To bind Cas2, the CRISPR-associated endoribonuclease of Helicobacter pullorum, a 68-residue minibinder must satisfy a chemically mixed surface. Exposed strand backbone needs hydrogen bonds, hydrophobic side chains need cover, and charged groups need partners or water. Every structure and binding effect here is a model's prediction, plausible but unmeasured.

Target: MNYLITYDIKSNKKRKKVSDFLDGYGLRVNLSVYECQLTKKALKEIKTNLKKILNRKTDSIRLYRICKNCNNKSKSIGKGKEPFAPIDLNF

Starting binder: MSAYEATRRLYRRLARRFLKAEVEVFNANDEDEEVAVVAGGGGMAEILRELRAFLFRQARRAEEEEAQ

Backbone model:
């Protein structure tokens, strides 16, 4: 499955750790942006390891699953009043 | 080629790919899994608007770090 992974990590040290980790799964296409082809196991590994690195209060990771047909039964998941959290970056 | 032009090209490539597909968005910063949008309707426009804003913020940050 094709994923675009973006992250907003405040600490330079933690951001480098995340980048070094993601280099094992995909290709960095921009600062804090990766394109990855992931199995379900690989995605679980990424979520588990990044949660250990992140500060939940200041950092965020967003995943975009790109599919031809994500699920015929679930075409409207998140439709309606779904809150869409903005990406909040510090320079 | 400038960082902004490279970013514009990347965004156009990603947007073209997103518009031809279905996209699920997840925020993975805590235990609450959130599937915000599946492709189609106003949700895709919001996904792309936020992606574009993020990409250009990153390009600006990279340019500032390179310049100085």
């Amino acid at each position: 499955m094709n994923y675009l992974i973006t992250y907003d990590i405040k600490s330079n040290k933690k951001r480098k750790k995340v980048s070094d980790f993601l280099d094992g799964y995909g290709l960095r296409v921009n600062l804090s942006v990766y394109e990855c082809q992931l199995t379900k196991k690989a995605l679980k590994e990424i979520k588990t390891n990044l949660k250990k690195i992140l500060n939940r209060k200041t950092d965020s990771i967003r995943l975009y699953r790109i599919c031809k047909n994500c699920n015929n039964k679930s075409k409207s998941i998140g439709k309606g009043k779904e809150p869409f959290a903005p990406i909040d970056l510090n320079f | 080629m400038s960082a902004y032009e490279a970013t514009r090209r990347l965004y156009r490539r990603l947007a073209r790919r997103f518009l031809k597909a279905e996209v699920e968005v997840f925020n993975a910063n805590d235990e609450d899994e959130e599937v915000a949008v599946v492709a189609g309707g106003g949700g895709m426009a919001e996904i792309l608007r936020e992606l574009r804003a993020f990409l250009f913020r990153q390009a600006r940050r990279a340019e500032e770090e390179e310049a100085q």

Each design is built from, and compared with, the incumbent, meaning the best design so far.

Q: How does L10F+F26P+V37M+L51Y change predicted binding?

A: It erodes predicted binding severely, leaving no reliable pose. The binder's Phe26, in its first strand, forms a backbone hydrogen bond with target Leu63. Proline lacks an amide hydrogen and may disrupt that pairing, although the larger side chains at 10, 37 and 51 could also contribute.

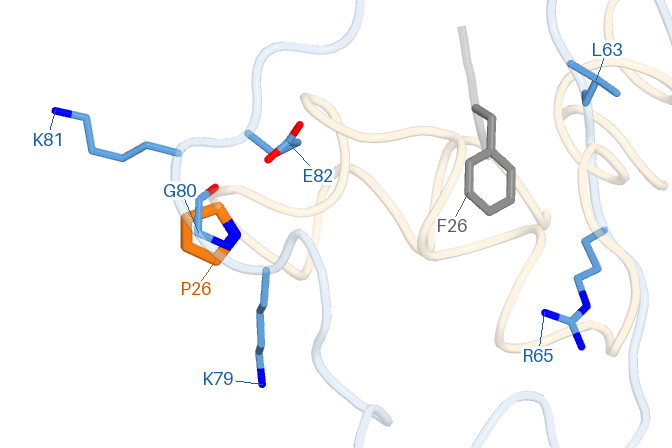
F26P overlaid on the earlier pose near target Leu63 and Arg65, with the old side chain gray, the new one orange and target residues blue. Dashes in these pictures mark polar contacts in a single prediction; only those that persist from model to model count as bonds in the text.

Q: Is predicted binding worse or better with K20A+F26L?

A: Much worse, and the model cannot place the binder confidently. The binder's Lys20 has no stable target contact to lose, and leucine at 26 can still pair through its backbone, so the contacts do not explain this.

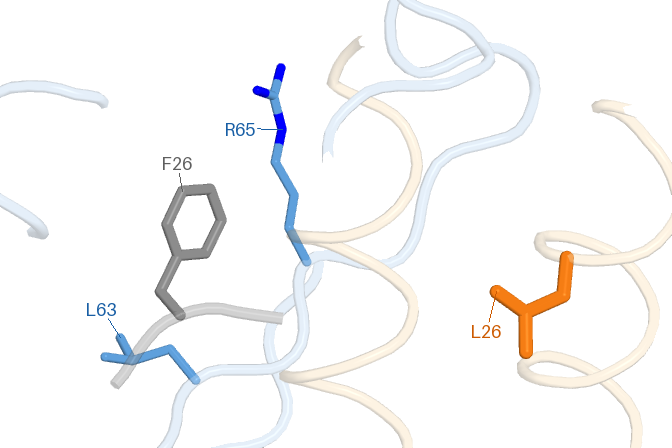
F26L overlaid on the earlier pose beside target Leu63 and Arg65.

Q: Does A21S+A28L do anything to predicted binding?

A: Yes, it strengthens it in the model, and this becomes the incumbent. The binder's Ser21 only grazes the target, as alanine did. Its loop residue Leu28 keeps the backbone bond to target Ile61 and now nestles among that residue, Lys47, Leu50, Lys51 and Leu63. Filling this hydrophobic niche, partly lined by lysine carbon chains, is the likeliest gain, though the pose also shifts.

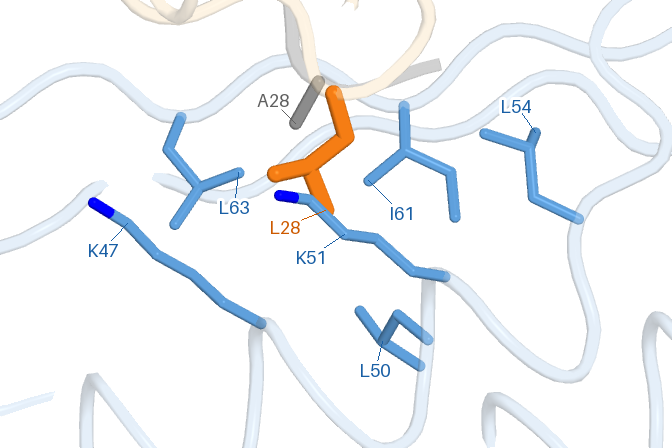
A28L among target Lys47, Leu50, Lys51, Leu54, Ile61 and Leu63.

Q: Is the target expected to be bound less tightly after R12L+G43F+L48H+F54L?

A: Yes, far less tightly in the prediction. The binder's Leu12 cannot make arginine's hydrogen bonds to target Leu89 and Asn90, and its His48 leaves target Ile87. In the binder's second helix, position 54 trades target Thr6 and Tyr7 for Ser32. Phe43's new contact with target Tyr64 apparently cannot compensate.

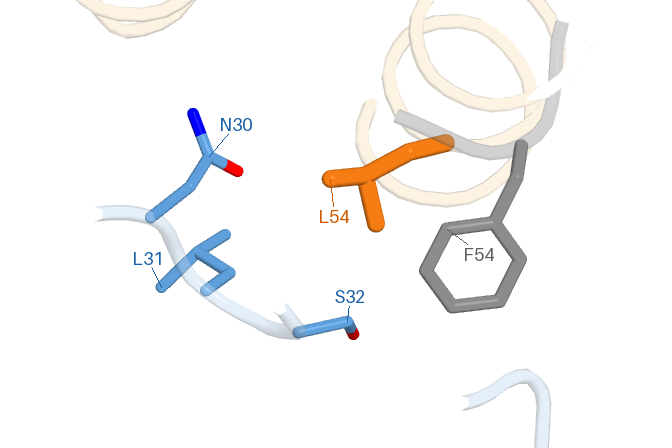
F54L near target Asn30, Leu31 and Ser32, with the old binder overlaid on the new pose.

Q: True or false: F18I+E22D+L28Q+F54I changes predicted binding very little.

A: False; predicted binding deteriorates sharply, with no dependable pose. The binder's Phe18, in its first helix, covers target Leu4, Tyr64 and Ile66, which isoleucine may be too small to span. Gln28 also brings a polar amide to the hydrophobic niche. Neither cause is isolated.

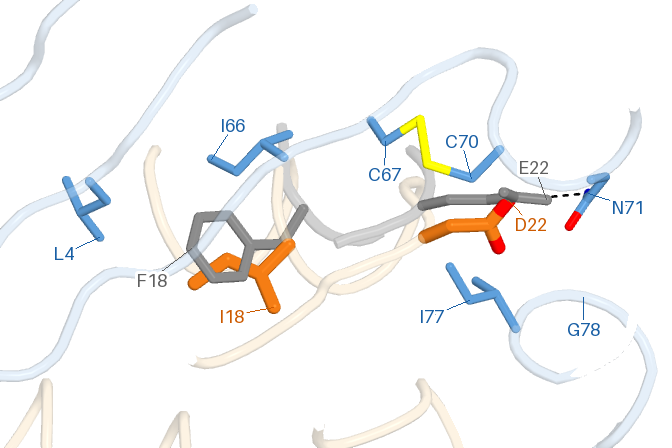
E22D and F18I with target Leu4, Ile66, Cys67 and Cys70.

Q: Is predicted binding better after R13E+F18L+A45R+F54Y, or not?

A: Not better; it is modelled as far worse. Charge reversal at binder position 13 removes the salt bridge to target Glu35. The binder's Leu18 retains only target Ile66, and its Arg45 abandons Ile87. Tyr54 gains a hydrogen bond to target Ser60, seemingly too little in exchange.

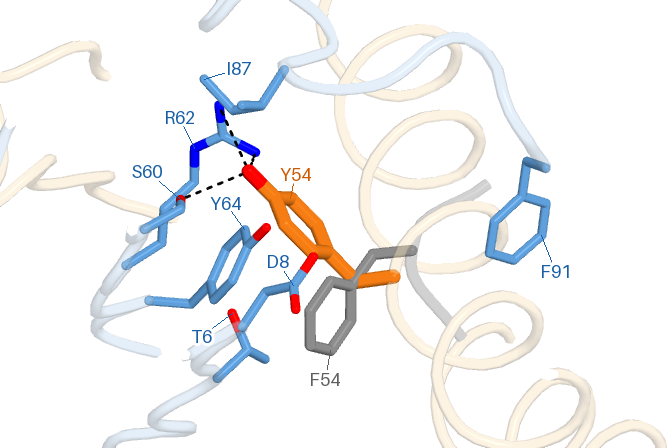
F54Y near target Thr6, Asp8 and Ser60.

Q: Briefly, how does V23E+Q58F change predicted binding?

A: It erodes it badly in the model, which finds no convincing arrangement. The binder's Val23 rests against target Tyr64, where a carboxylate may be costly to bury. Phenylalanine at 58 might also crowd target Leu31.

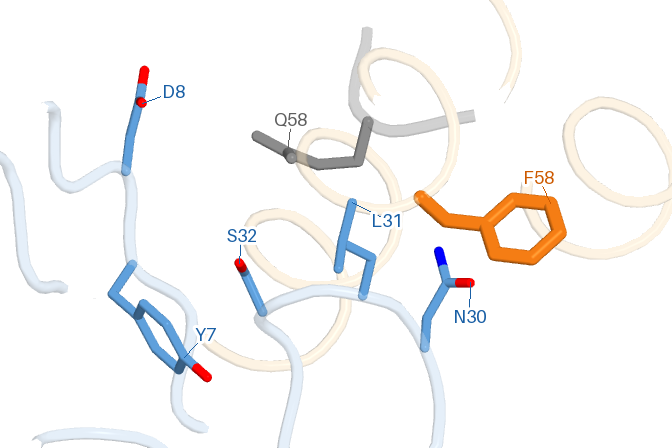
Q58F overlaid on the earlier pose near target Asp8, Leu31 and Ser32.

Q: Is predicted binding worse or better with E33L+A45L?

A: Neither; it is predicted to be about the same, and the incumbent stays. The binder's loop loses its salt bridge from Glu33 to target Lys51, while Leu45 touches target Ile87 as alanine did. That bridge may be worth little, unless the substitutions offset each other.

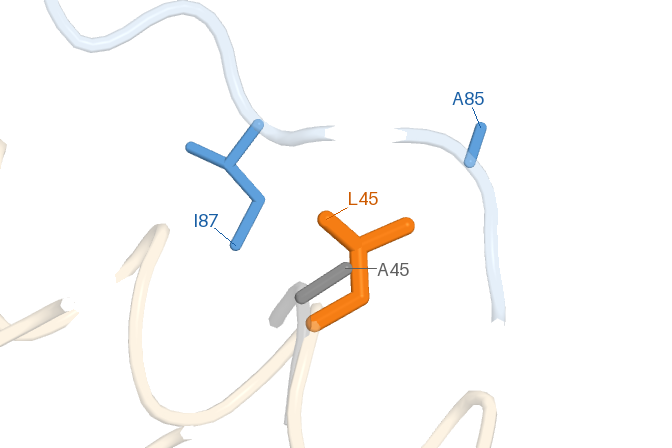
A45L beside target Ala85 and Ile87.

Q: Does L10M+E22K affect predicted binding at all?

A: Yes, it weakens it in the model. The binder's Met10 preserves contact with target Val29 and Asn30. Its Lys22 still pairs with target Cys67 but loses glutamate's hydrogen bond to the Cys70 backbone, perhaps loosening this end of the strand.

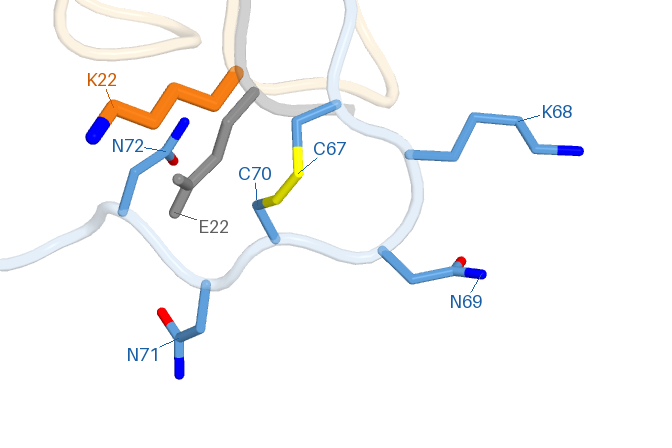
E22K beside target Cys67, Lys68 and Cys70.

Q: Should we expect the target to be bound less tightly after Y4L+V37T+F54L+L55F?

A: Yes, less tightly by prediction, despite new contacts. The binder's Leu4 meets target Phe91, Phe55 meets Val33, and Thr37 bonds to the Ile77 backbone. However, binder Leu54 loses target Tyr7, and binder Arg61 loses its salt bridge to Asp8. Those losses may outweigh the gains.

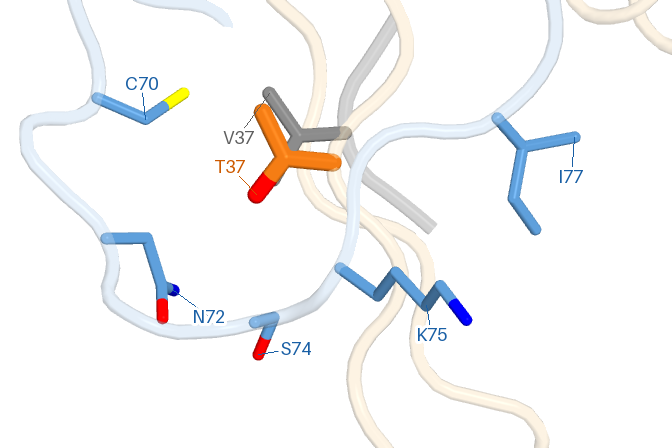
V37T near target Cys70, Lys75 and Ile77.

Q: True or false: R8I+F26K+L51F+A62S barely changes predicted binding.

A: False; predicted binding falls steeply and the pose becomes uncertain. The binder's Phe26 lies against target Lys47 and Leu63, so lysine there could bring repulsion and poorer hydrophobic cover. Binder Arg8 and Leu51, which touch target Phe91 and Leu4 respectively, change too, obscuring the cause.

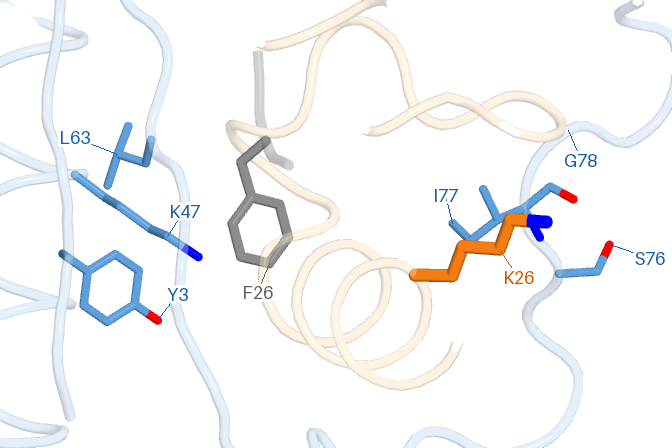
F26K overlaid on the earlier pose near target Lys47 and Leu63.

Q: Is predicted binding better after F18Y+A45M, or not?

A: No, it is predicted to be worse. The binder's Tyr18 keeps target Tyr64 and Ile66 but loses Leu4, and its Met45 loses Ile87. The added hydroxyl at 18 may sit poorly on this hydrophobic patch.

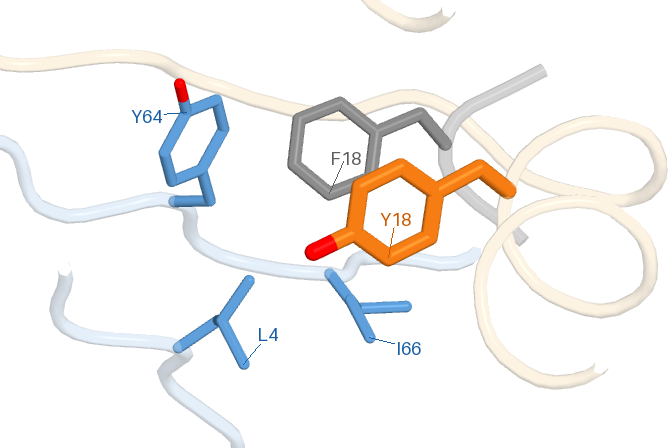
F18Y with target Leu4, Tyr64 and Ile66.

Q: In short, how does F26L+E31D+F54Q+Q58V change predicted binding?

A: It boosts predicted binding, making this the incumbent. The binder's Gln54 replaces ring contacts with hydrogen bonds to target Thr6 and Ser60, suggesting that an amide suits this polar spot. Its Val58 touches target Asp8 and Ser32 as well as Leu31, and its Asp31 preserves the salt bridge to Arg56. Binder Leu26 keeps the backbone pairing, so F26L, earlier part of a losing design, is tolerated here. No substitution can claim sole credit.

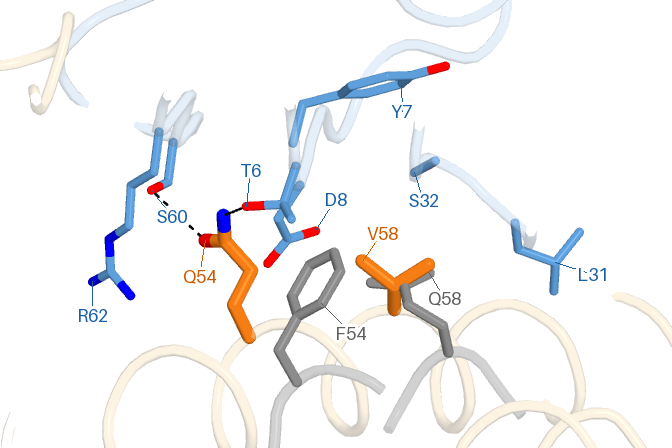
F54Q and Q58V with target Thr6, Asp8, Leu31, Ser32 and Ser60.

Q: Is predicted binding worse or better with Y4K+L10S+L48K+Q54E?

A: Far worse in the model, with no trustworthy pose. Glutamate at binder position 54 would put negative charge beside target Asp8. Meanwhile, serine at 10 and lysine at 48 replace leucines that cover target Val29, Val33 and Ile87. Any of these could matter.

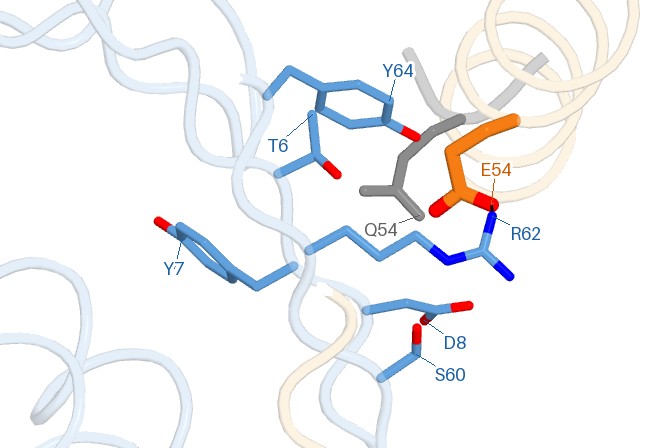
Q54E near target Thr6, Asp8 and Ser60.

Q: Does R17L+L26F+G41S+V58N do anything to predicted binding?

A: Yes, it greatly weakens it in the model. The binder's Leu17 and Phe26 keep their predecessors' partners. Its Asn58 gains hydrogen bonds to target Tyr7 and Ser32 but leaves Leu31 and Asp8, and the first helix loses several contacts. New hydrogen bonds may not repay lost hydrophobic cover.

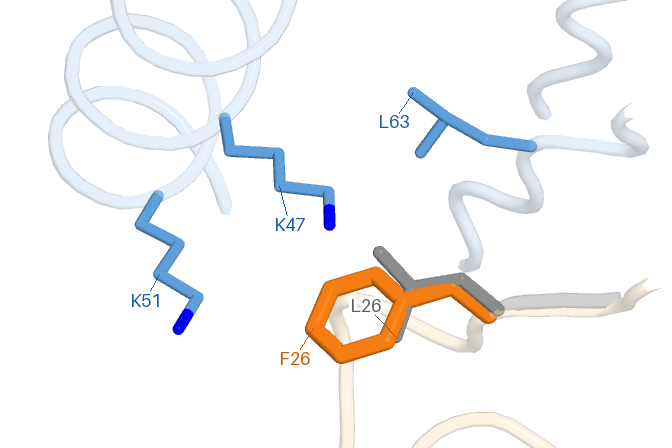
L26F beside target Lys47, Lys51 and Leu63.

Q: Will the target be bound less tightly, by prediction, after Y11F+F18L+L19R+G41S?

A: Yes, the modelled grip loosens. The binder's Leu18 again reaches only target Ile66, while its Phe11 and Arg19 lose Phe91 and Ile87 respectively. Thinner hydrophobic cover along the first helix is a plausible reason.

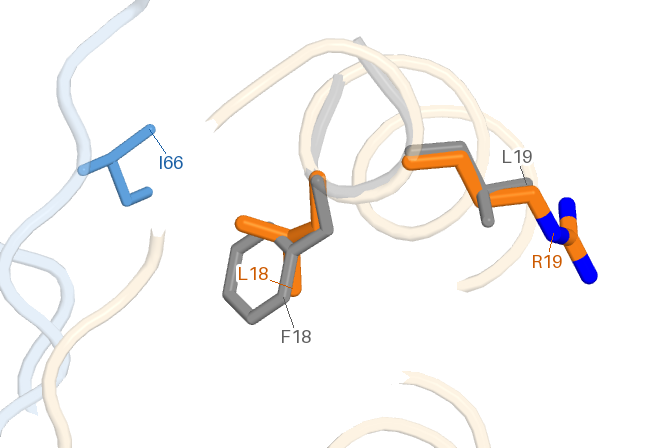
F18L and L19R with target Ile66, the old binder overlaid on the new pose.

Q: True or false: L10F+R12W+E22R+N27R has very little effect on predicted binding.

A: False; predicted binding declines. The binder's Phe10 keeps leucine's partners, but its Trp12 and Arg22 lose hydrogen bonds to the backbone of target Leu89 and Cys70 respectively. Binder Arg27 exchanges a hydrogen bond with target Arg62 for probable charge repulsion.

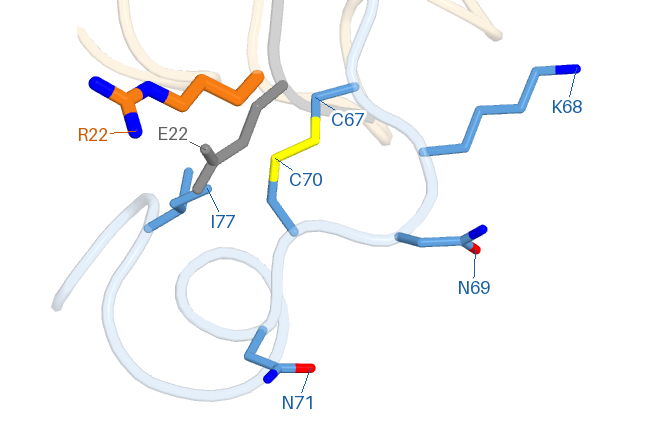
E22R near target Cys67, Lys68 and Cys70.

Q: Is predicted binding better after R12F+F18W+A36Y+R61Y, or not?

A: No, it is predicted to be much worse, and no clear pose emerges. Removing the binder's arginines forfeits a hydrogen bond to target Leu89 and a salt bridge to Asp8. Tryptophan at 18 may also be too bulky.

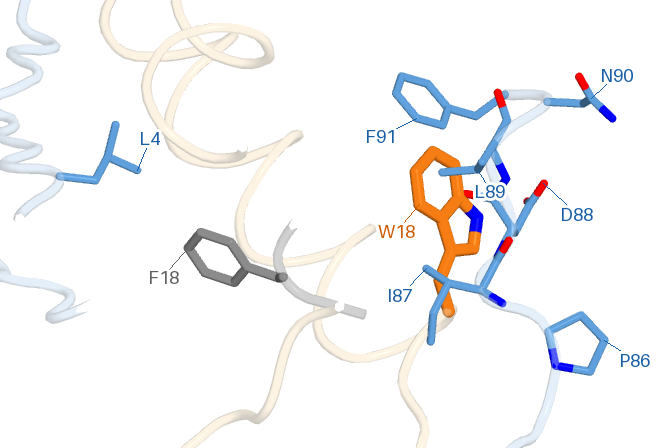
F18W overlaid on the earlier pose with target Leu4, Ile87 and Phe91.

Q: Put briefly, how does E22R+E50D change predicted binding?

A: It erodes predicted binding. The binder's Asp50 gains a salt bridge to target Arg62 and a hydrogen bond to Tyr64. Yet its Arg22 again loses the bond to the target's Cys70 backbone, and nearby binder Glu24 loses target Asn72. Disturbing this strand end may cost more than Asp50 supplies.

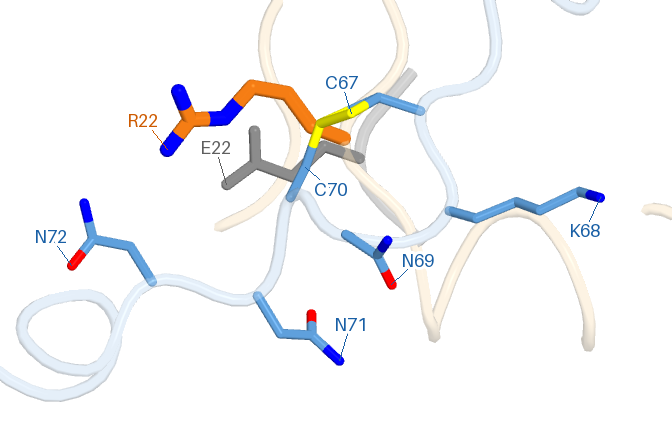
E22R beside target Cys67, Cys70 and Asn72.

The best design overall carries A21S+A28L and F26L+E31D+F54Q+Q58V. It is predicted to bind far better than the start, with a confidently modelled interface.

Final binder: MSAYEATRRLYRRLARRFLKSEVEVLNLNDDDEEVAVVAGGGGMAEILRELRAQLFRVARRAEEEEAQ

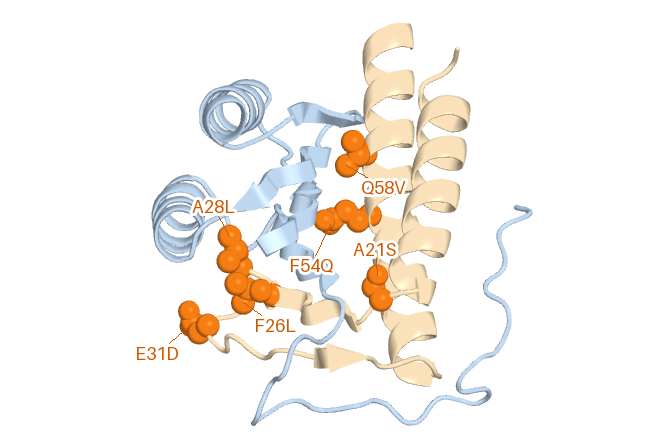
The final complex, with the target pale blue, the binder pale orange and side chains that differ from the start as orange spheres.

Because substitutions always come in groups, preferences at single positions remain inferences. The predictions favor binder residues 22 to 28 pairing through their backbone with target Cys67, Arg65, Leu63 and Ile61, with glutamate at 22 and leucine filling the niche at 28. They favor binder Phe18 across target Leu4, Tyr64 and Ile66, supported by hydrophobic side chains at 10, 19, 23 and 48.

In the binder's second helix, they favor a neutral amide at 54, toward target Thr6 and Ser60, and a compact hydrophobe at 58, against Leu31. Binder arginines at 12, 13 and 61 suit the target's Leu89 backbone, Glu35 and Asp8 respectively. The predictions discourage proline in the pairing strand, replacing binder Phe18, positive charge at binder positions 22, 26 and 27, negative charge at 13 and 54, and polar groups where the binder covers hydrophobic surface.